A nanobody against a bacterial c-type cytochrome

The target is a c-type cytochrome associated with methanol metabolism in Alphaproteobacteria. Its sequence is: MENGRWYTAEDIPTFKIAEDGTVDYSTFSGYRRYSAECHVCHGPDGEGSTYAPALKNSVLKLDYYEFQEIVASGKQDVNTAANLVMPAFGTNKNVWCYIDDIYVYLLARGAGDLPRGRPGKREDKSDDFTAQEDSCMNG

The binder is a nanobody that starts as: QLQLVESGGGLVQAGGSMRLSCAASRNINIQLDGWHRQAPGKQRELVAHIARKYIKYADSVKGRFTISRDNTKNTVYLQMNSLKVEDTAVYYCAAFVRSEYQYYWGQGTQVTVSS

Predicted complex (target, then binder):
Amino acid sequence: MENGRWYTAEDIPTFKIAEDGTVDYSTFSGYRRYSAECHVCHGPDGEGSTYAPALKNSVLKLDYYEFQEIVASGKQDVNTAANLVMPAFGTNKNVWCYIDDIYVYLLARGAGDLPRGRPGKREDKSDDFTAQEDSCMNG
Amino acid sequence: QLQLVESGGGLVQAGGSMRLSCAASRNINIQLDGWHRQAPGKQRELVAHIARKYIKYADSVKGRFTISRDNTKNTVYLQMNSLKVEDTAVYYCAAFVRSEYQYYWGQGTQVTVSS
Repeated sequence: MENGRWYTAEDIPTFKIAEDGTVDYSTFSGYRRYSAECHVCHGPDGEGSTYAPALKNSVLKLDYYEFQEIVASGKQDVNTAANLVMPAFGTNKNVWCYIDDIYVYLLARGAGDLPRGRPGKREDKSDDFTAQEDSCMNG
Repeated sequence: QLQLVESGGGLVQAGGSMRLSCAASRNINIQLDGWHRQAPGKQRELVAHIARKYIKYADSVKGRFTISRDNTKNTVYLQMNSLKVEDTAVYYCAAFVRSEYQYYWGQGTQVTVSS
């Protein structure tokens, strides 16, 4: 665990959901940030909309670093005639400082391990999570 | 503040080889290094990523390019073999530092492959 978040041996963010349905705090944080910042275009709970693809499915097709780059820099290969350009969020701290959280939330949704809606139970926010959050948001 | 300095670019004939280097200015834990390239009039595209136990190549360079990292020198390398004219581009190194949640980009180095 690093910064109050779970990573695989390959340093890829991952989620942890207990048998009783308790989600790790990073996944819960991702739900909140997706709901605040992403759902207006990508639909609630990662389900997609007429404007943008279902991110719960997209995240399963992309490796983590591809996902991260698209969010940071936007998507330049998008057909602009359809007005479906993904904007760059690399300077939007309300998205960027939580990018790993958004990623693991979407992974949990795509894997089927997390149902739609607000998670019912979550782990407490750790001191390490708070420290990294404050550093990124204030830096 | 992290600075990335590319070196090794220049002019090479098709079929030749070239090695690019990207040195980081600080000894910090870089979670991901990568090389991207941008040809004139084209979009910037991924060439290769390297992380601790992860390497990925663009399909167009698989088998010809090799990315590697020397952690003792904070340097990532791109060995480019069997170069083709379509490999001509400005090559940018990139590094992601997780503790800062920050991408850093180099200034780019020109690679020109002549027929």

The site combines a helical surface, bearing Tyr65, Glu66, Gln68, Glu69, Trp96 and Asp100, with loop residues such as Glu10, Asp11 and Asp63, all on the target. Both chains are numbered sequentially, without an antibody scheme. All structures and changes in binding are computed predictions, unconfirmed by measurement. Each step mutates the template, the best nanobody so far.

The first step puts isoleucine in place of Leu32 in CDR1 and proline in place of Lys53 in CDR2. Predicted binding ranks the variant below the template. Leu32 rests against target Tyr65, and Lys53 against target Glu10. The variant has no reliable pose, so its contacts cannot explain the loss.

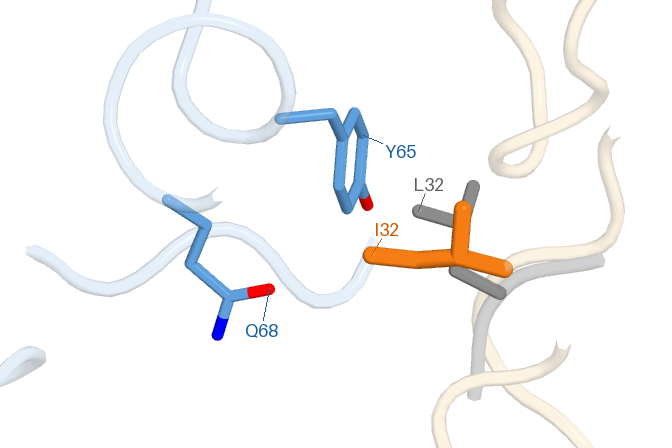
Isoleucine (orange) in place of Leu32 (gray), with target Tyr65 and Gln68 (blue). Each close-up shows one of several predicted models, with close polar atoms joined by dashes; some don't hold up in repeat predictions, and the text doesn't count them.

Asparagine in place of Gln31 in CDR1, with arginine in place of Tyr101 in CDR3, is flagged as making little difference to predicted affinity. Position 31 only grazes the target either way. Arginine exchanges a hydrogen bond to target Asp100 for a salt bridge, but gives up much of the ring's packing and nears the like-charged target Arg5. These effects may cancel, and the template stays.

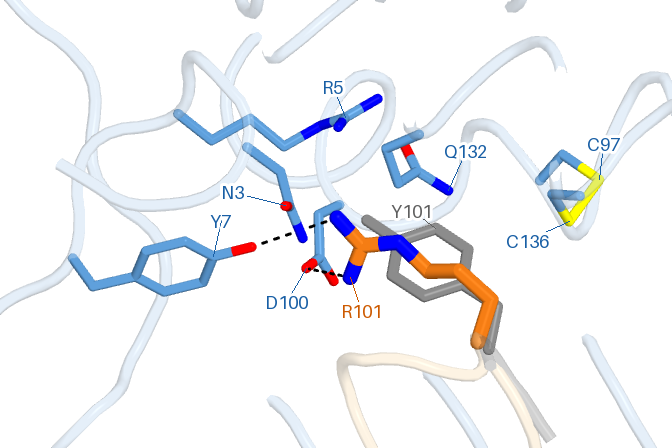
Arginine in place of Tyr101, with target Arg5, Asp100 and Cys136.

A variant with isoleucine in place of Leu32 and proline in place of Phe96 in CDR3 is predicted to bind less favorably than the template. The phenyl ring lies against target Gln68 and Trp96, which proline could hardly reproduce. The variant's placement is uncertain, however, and either mutation could be responsible.

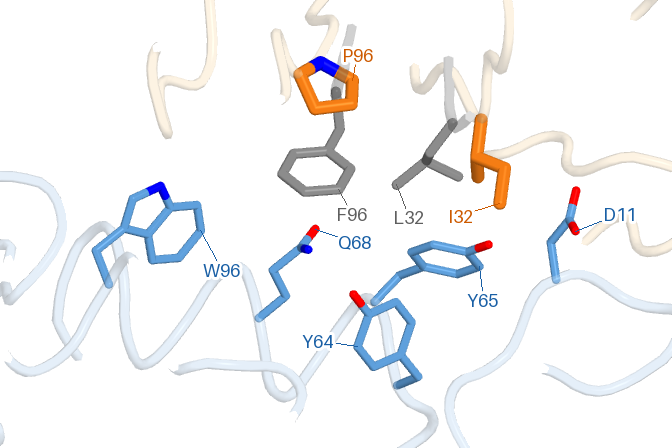
Proline in place of Phe96 and isoleucine in place of Leu32, overlaid on the template's pose, with target Tyr65, Gln68 and Trp96.

Asparagine in place of Phe96 and threonine in place of Arg98, both in CDR3, rank below the template in predicted binding. Arg98 forms a salt bridge with target Glu2 and a hydrogen bond to the backbone of target Asp11. Losing both ring and charge is a plausible cost, though no dependable pose shows it.

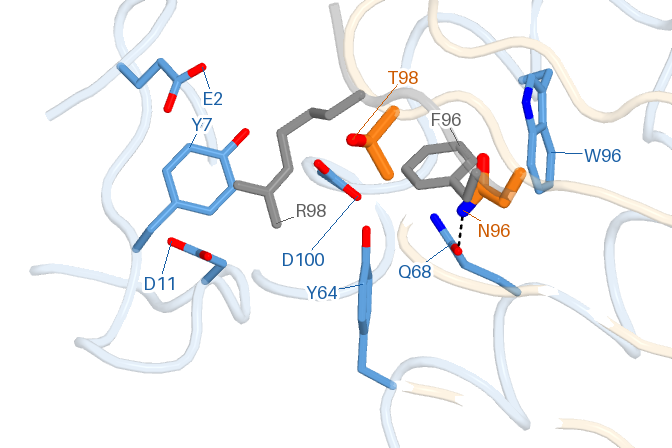
Threonine in place of Arg98 and asparagine in place of Phe96, with target Glu2, Asp11 and Trp96.

Valine in place of Leu32, with arginine in place of Tyr103 in CDR3, is flagged for a predicted affinity gain. Valine keeps the contact with target Tyr65. Arginine gives up tyrosine's hydrogen bond to target Gln68, but forms a salt bridge with Glu69 and lies against Ala72 and Trp96. Binder Lys53 loses its contact with target Glu10. The new charge pair may explain the gain, although neither mutation is tested alone. Both enter the template.

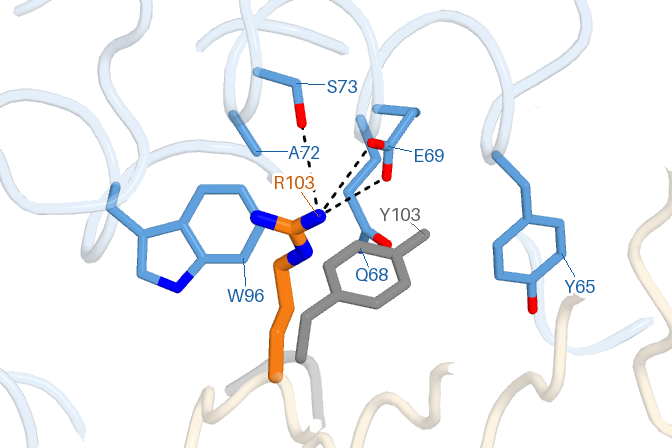
Arginine in place of Tyr103, with target Gln68, Glu69, Ala72 and Trp96.

With histidine in place of both Tyr54 in CDR2 and Arg98, computed binding is far less favorable. Tyr54 hydrogen-bonds to target Asp63 and leans on Tyr65, while Arg98 now pairs with target Glu2 and Asp11. Histidine is shorter and mostly neutral, so it may serve these roles poorly, but its contacts remain unresolved.

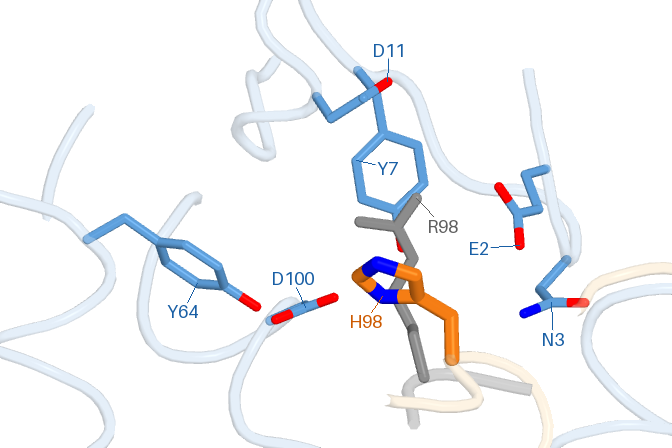
Histidine in place of Arg98, with target Glu2, Tyr7 and Asp11.

Methionine in place of Asp33 in CDR1 ranks far above the template in predicted binding and is carried forward. Neither residue touches the target steadily, yet the nanobody shifts. Its Gln31 now meets target Tyr65 and hydrogen-bonds to Gln68, and its His49 hydrogen-bonds to target Asp63, while its His36, His49 and Phe96 lose some packing. The effect appears indirect, perhaps through a reshaped loop or reduced repulsion from an acidic target.

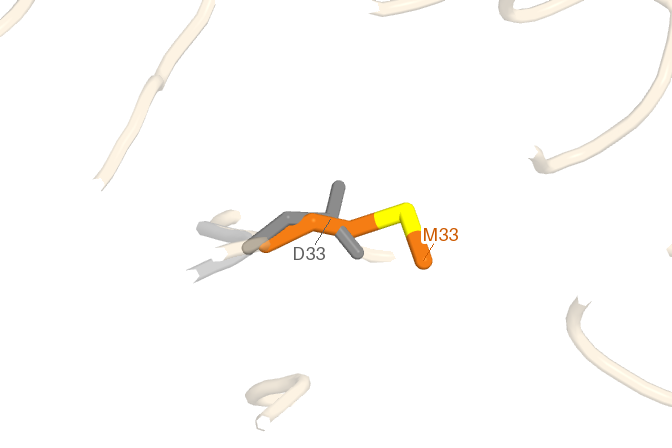
Methionine in place of Asp33, with the old binder overlaid on the new pose and no target residue near enough to draw.

The next step, glycine in place of Tyr101 and glutamate in place of Gln102 in CDR3, brings a predicted gain. In the shifted pose Tyr101 lies against target Gly90, Thr91 and Trp96, whereas glycine only brushes the surface, as does either residue at 102. Binder Phe96 regains target Trp96, and binder Arg98 adds a backbone hydrogen bond to that residue and a salt bridge to target Asp100. Removing the ring may let the loop settle. Both mutations join the template.

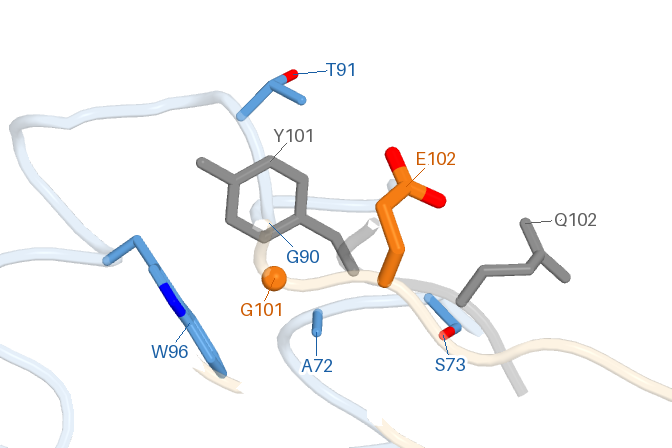
Glycine in place of Tyr101 and glutamate in place of Gln102, with target Gly90, Thr91 and Trp96.

With methionine in place of Tyr54 and glutamine in place of Glu102, the nanobody is predicted to bind about as favorably as the template, which is retained. Methionine loses the hydrogen bond to target Asp63 but preserves packing there and on Tyr65. A new salt bridge from binder Lys56 to Asp63 may compensate. Gln102 makes no lasting contact.

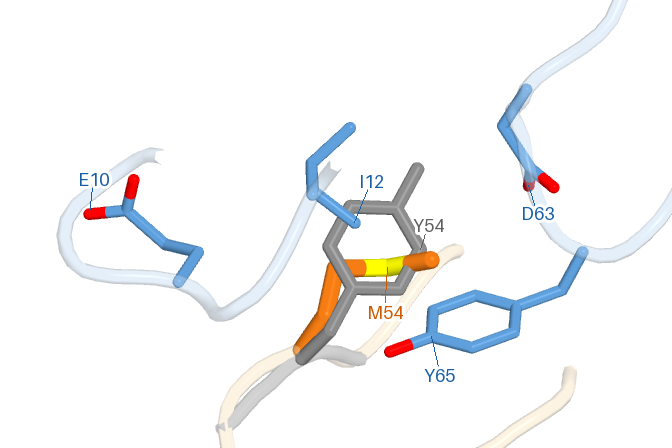
Methionine in place of Tyr54, with target Asp63 and Tyr65.

Methionine in place of Ala51 in CDR2 falls far below the template in predicted binding. Both side chains touch target Tyr65, so the contacts alone do not explain the loss. A reasonable inference is that the space beside this ring holds little more than a methyl group.

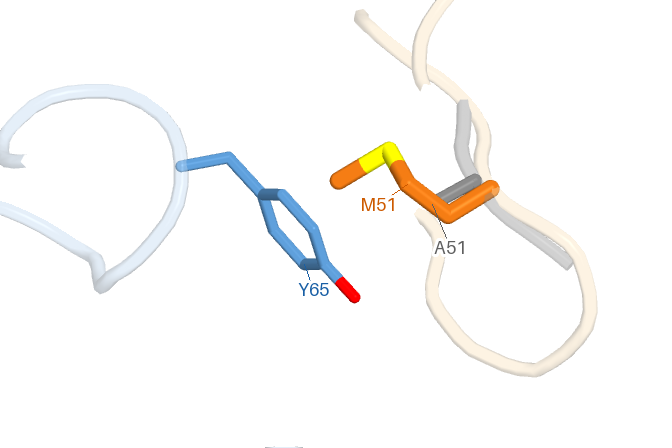
Methionine in place of Ala51, with target Tyr65.

Phenylalanine in place of Lys53, with serine in place of Arg98, is flagged for a large predicted loss. In the current template Lys53 pairs with target Asp11, and Arg98 hydrogen-bonds to target Tyr64 and Gln68 besides pairing with Asp100. Neither replacement can form a salt bridge, a likely cost, though the variant cannot be placed reliably.

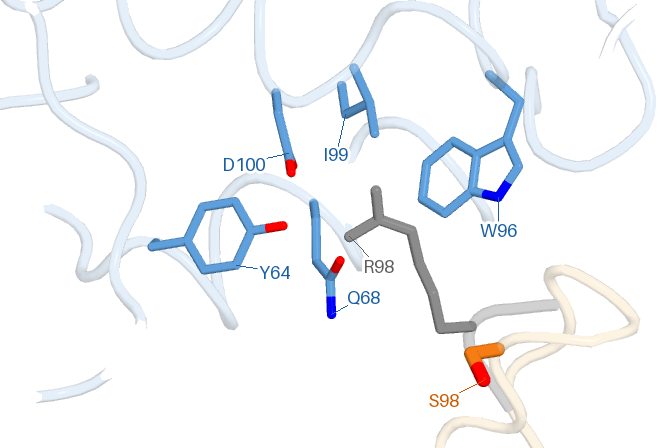
Serine in place of Arg98, overlaid on the template's pose, with target Tyr64, Gln68 and Asp100.

With phenylalanine in place of Arg103, modelled binding is less favorable. The ring rests on target Glu69 but cannot replace the salt bridge, and binder Phe96 loses its own contact with that glutamate. This single mutation supports a preference for positive charge at 103.

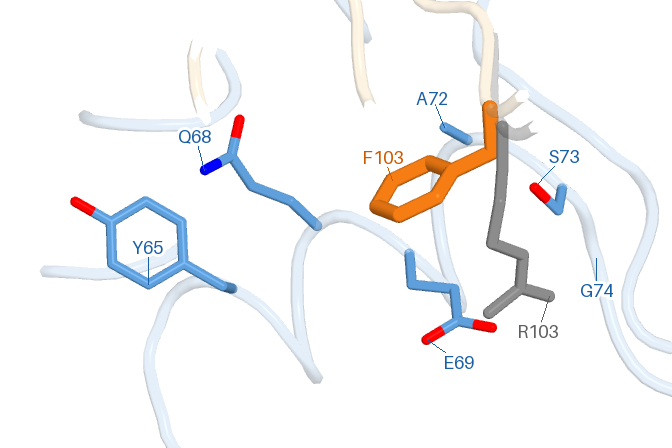
Phenylalanine in place of Arg103, with target Glu69 and Ala72.

Lysine in place of Arg52 in CDR2 and histidine in place of Arg98 rank below the template in predicted binding. Arg52 pairs with target Asp11, whereas lysine makes no stable contact, suggesting that reach or geometry matters alongside charge. Histidine keeps the contacts with target Trp96 but loses those with Tyr64, Gln68 and Asp100. Either mutation could account for the decline.

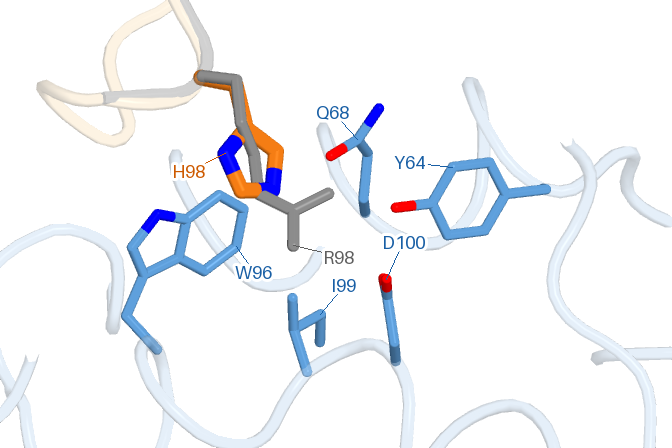
Histidine in place of Arg98, with target Tyr64, Gln68, Trp96 and Asp100.

Proline in place of Gln31, with serine in place of Lys53, brings a large predicted loss of affinity. Proline gives up glutamine's hold on target Tyr65 and Gln68. Serine still touches target Glu10 but loses Asp11. The size of the loss may reflect two loops loosening together.

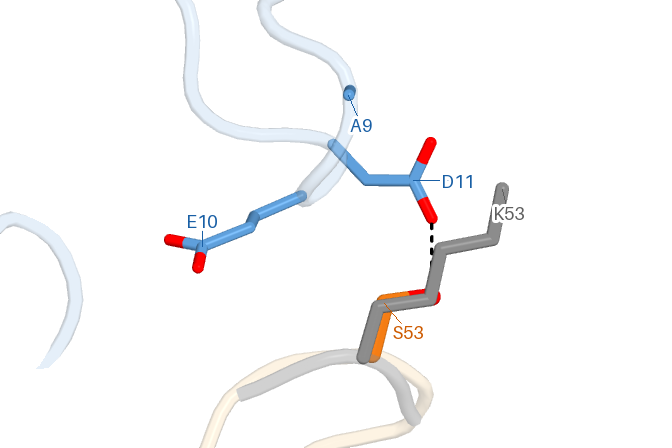
Serine in place of Lys53, with target Ala9, Glu10 and Asp11.

A variant with arginine in place of Ala51 and tryptophan in place of Arg98 is predicted to bind far less favorably. No trustworthy pose emerges. Crowding at target Tyr65 would agree with the methionine result at 51, and tryptophan cannot keep the salt bridge to target Asp100.

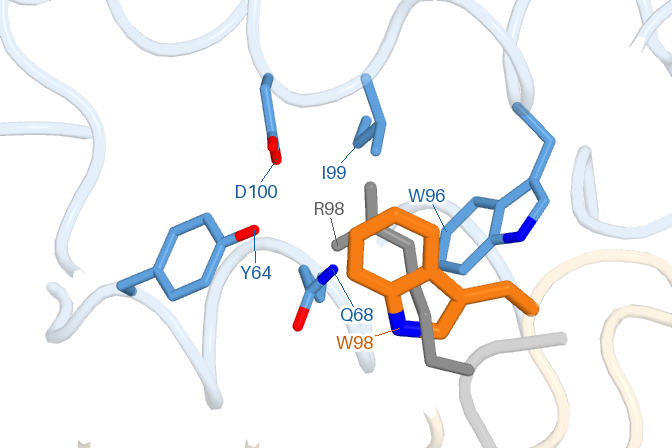
Tryptophan in place of Arg98, with target Tyr64, Trp96 and Asp100.

Tyrosine in place of Phe96 and asparagine in place of Arg98 rank far below the template in predicted binding. Phe96 now sits among target Gln68, Glu69, Ala72 and Trp96, where an added hydroxyl may fit poorly, and asparagine lacks arginine's length and charge. The new contacts are too uncertain to test either explanation.

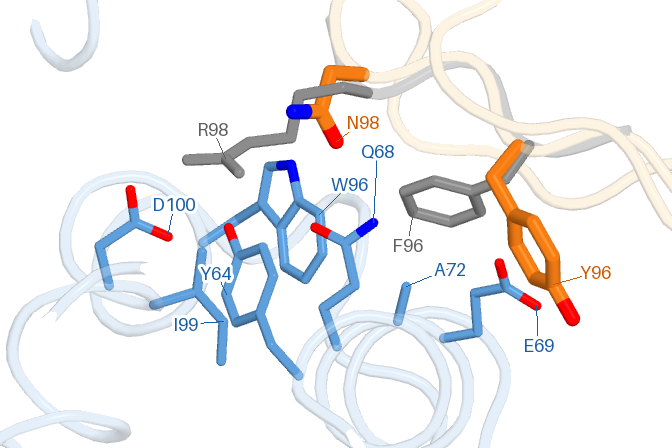
Asparagine in place of Arg98 and tyrosine in place of Phe96, overlaid on the template's pose, with target Gln68, Glu69, Trp96 and Asp100.

The best design carries Val32, Met33, Gly101, Glu102 and Arg103. Its interface is modelled with confidence, and its predicted binding is far better than that of the start. Its sequence is: QLQLVESGGGLVQAGGSMRLSCAASRNINIQVMGWHRQAPGKQRELVAHIARKYIKYADSVKGRFTISRDNTKNTVYLQMNSLKVEDTAVYYCAAFVRSEGERYWGQGTQVTVSS

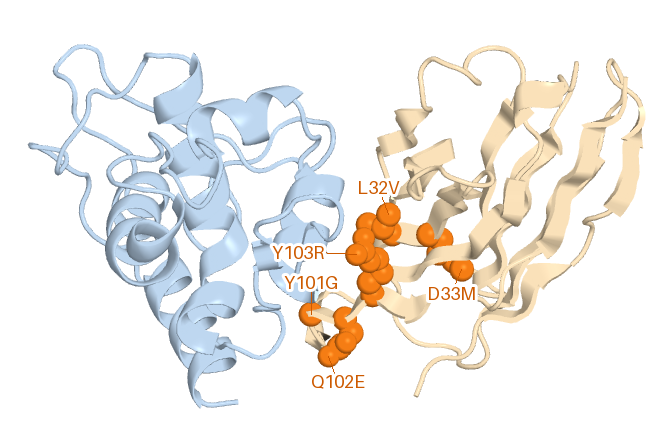
The whole final complex, with the target pale blue, the binder pale orange and side chains that differ from the start as orange spheres.

The predictions favor a binder that packs around the target's Tyr65 and Trp96 and meets the surrounding acids with positive charge. Binder Gln31, Val32, His49, Ala51 and Tyr54 surround the tyrosine, while Phe96 and Arg98 cover the tryptophan. Salt bridges run from Arg52 and Lys53 to target Asp11, Lys56 to target Glu66, Arg98 to target Asp100, and Arg103 to target Glu69.

Single mutations give the clearest preferences: methionine over aspartate at 33, alanine over methionine at 51, and arginine over phenylalanine at 103. Paired mutations suggest, less firmly, that glycine suits 101 and that 54 tolerates methionine. The predictions argue against bulk at 51 and, again from paired changes, against proline at contact positions, replacing Phe96, or giving up the salt bridges at 52, 53 and 98.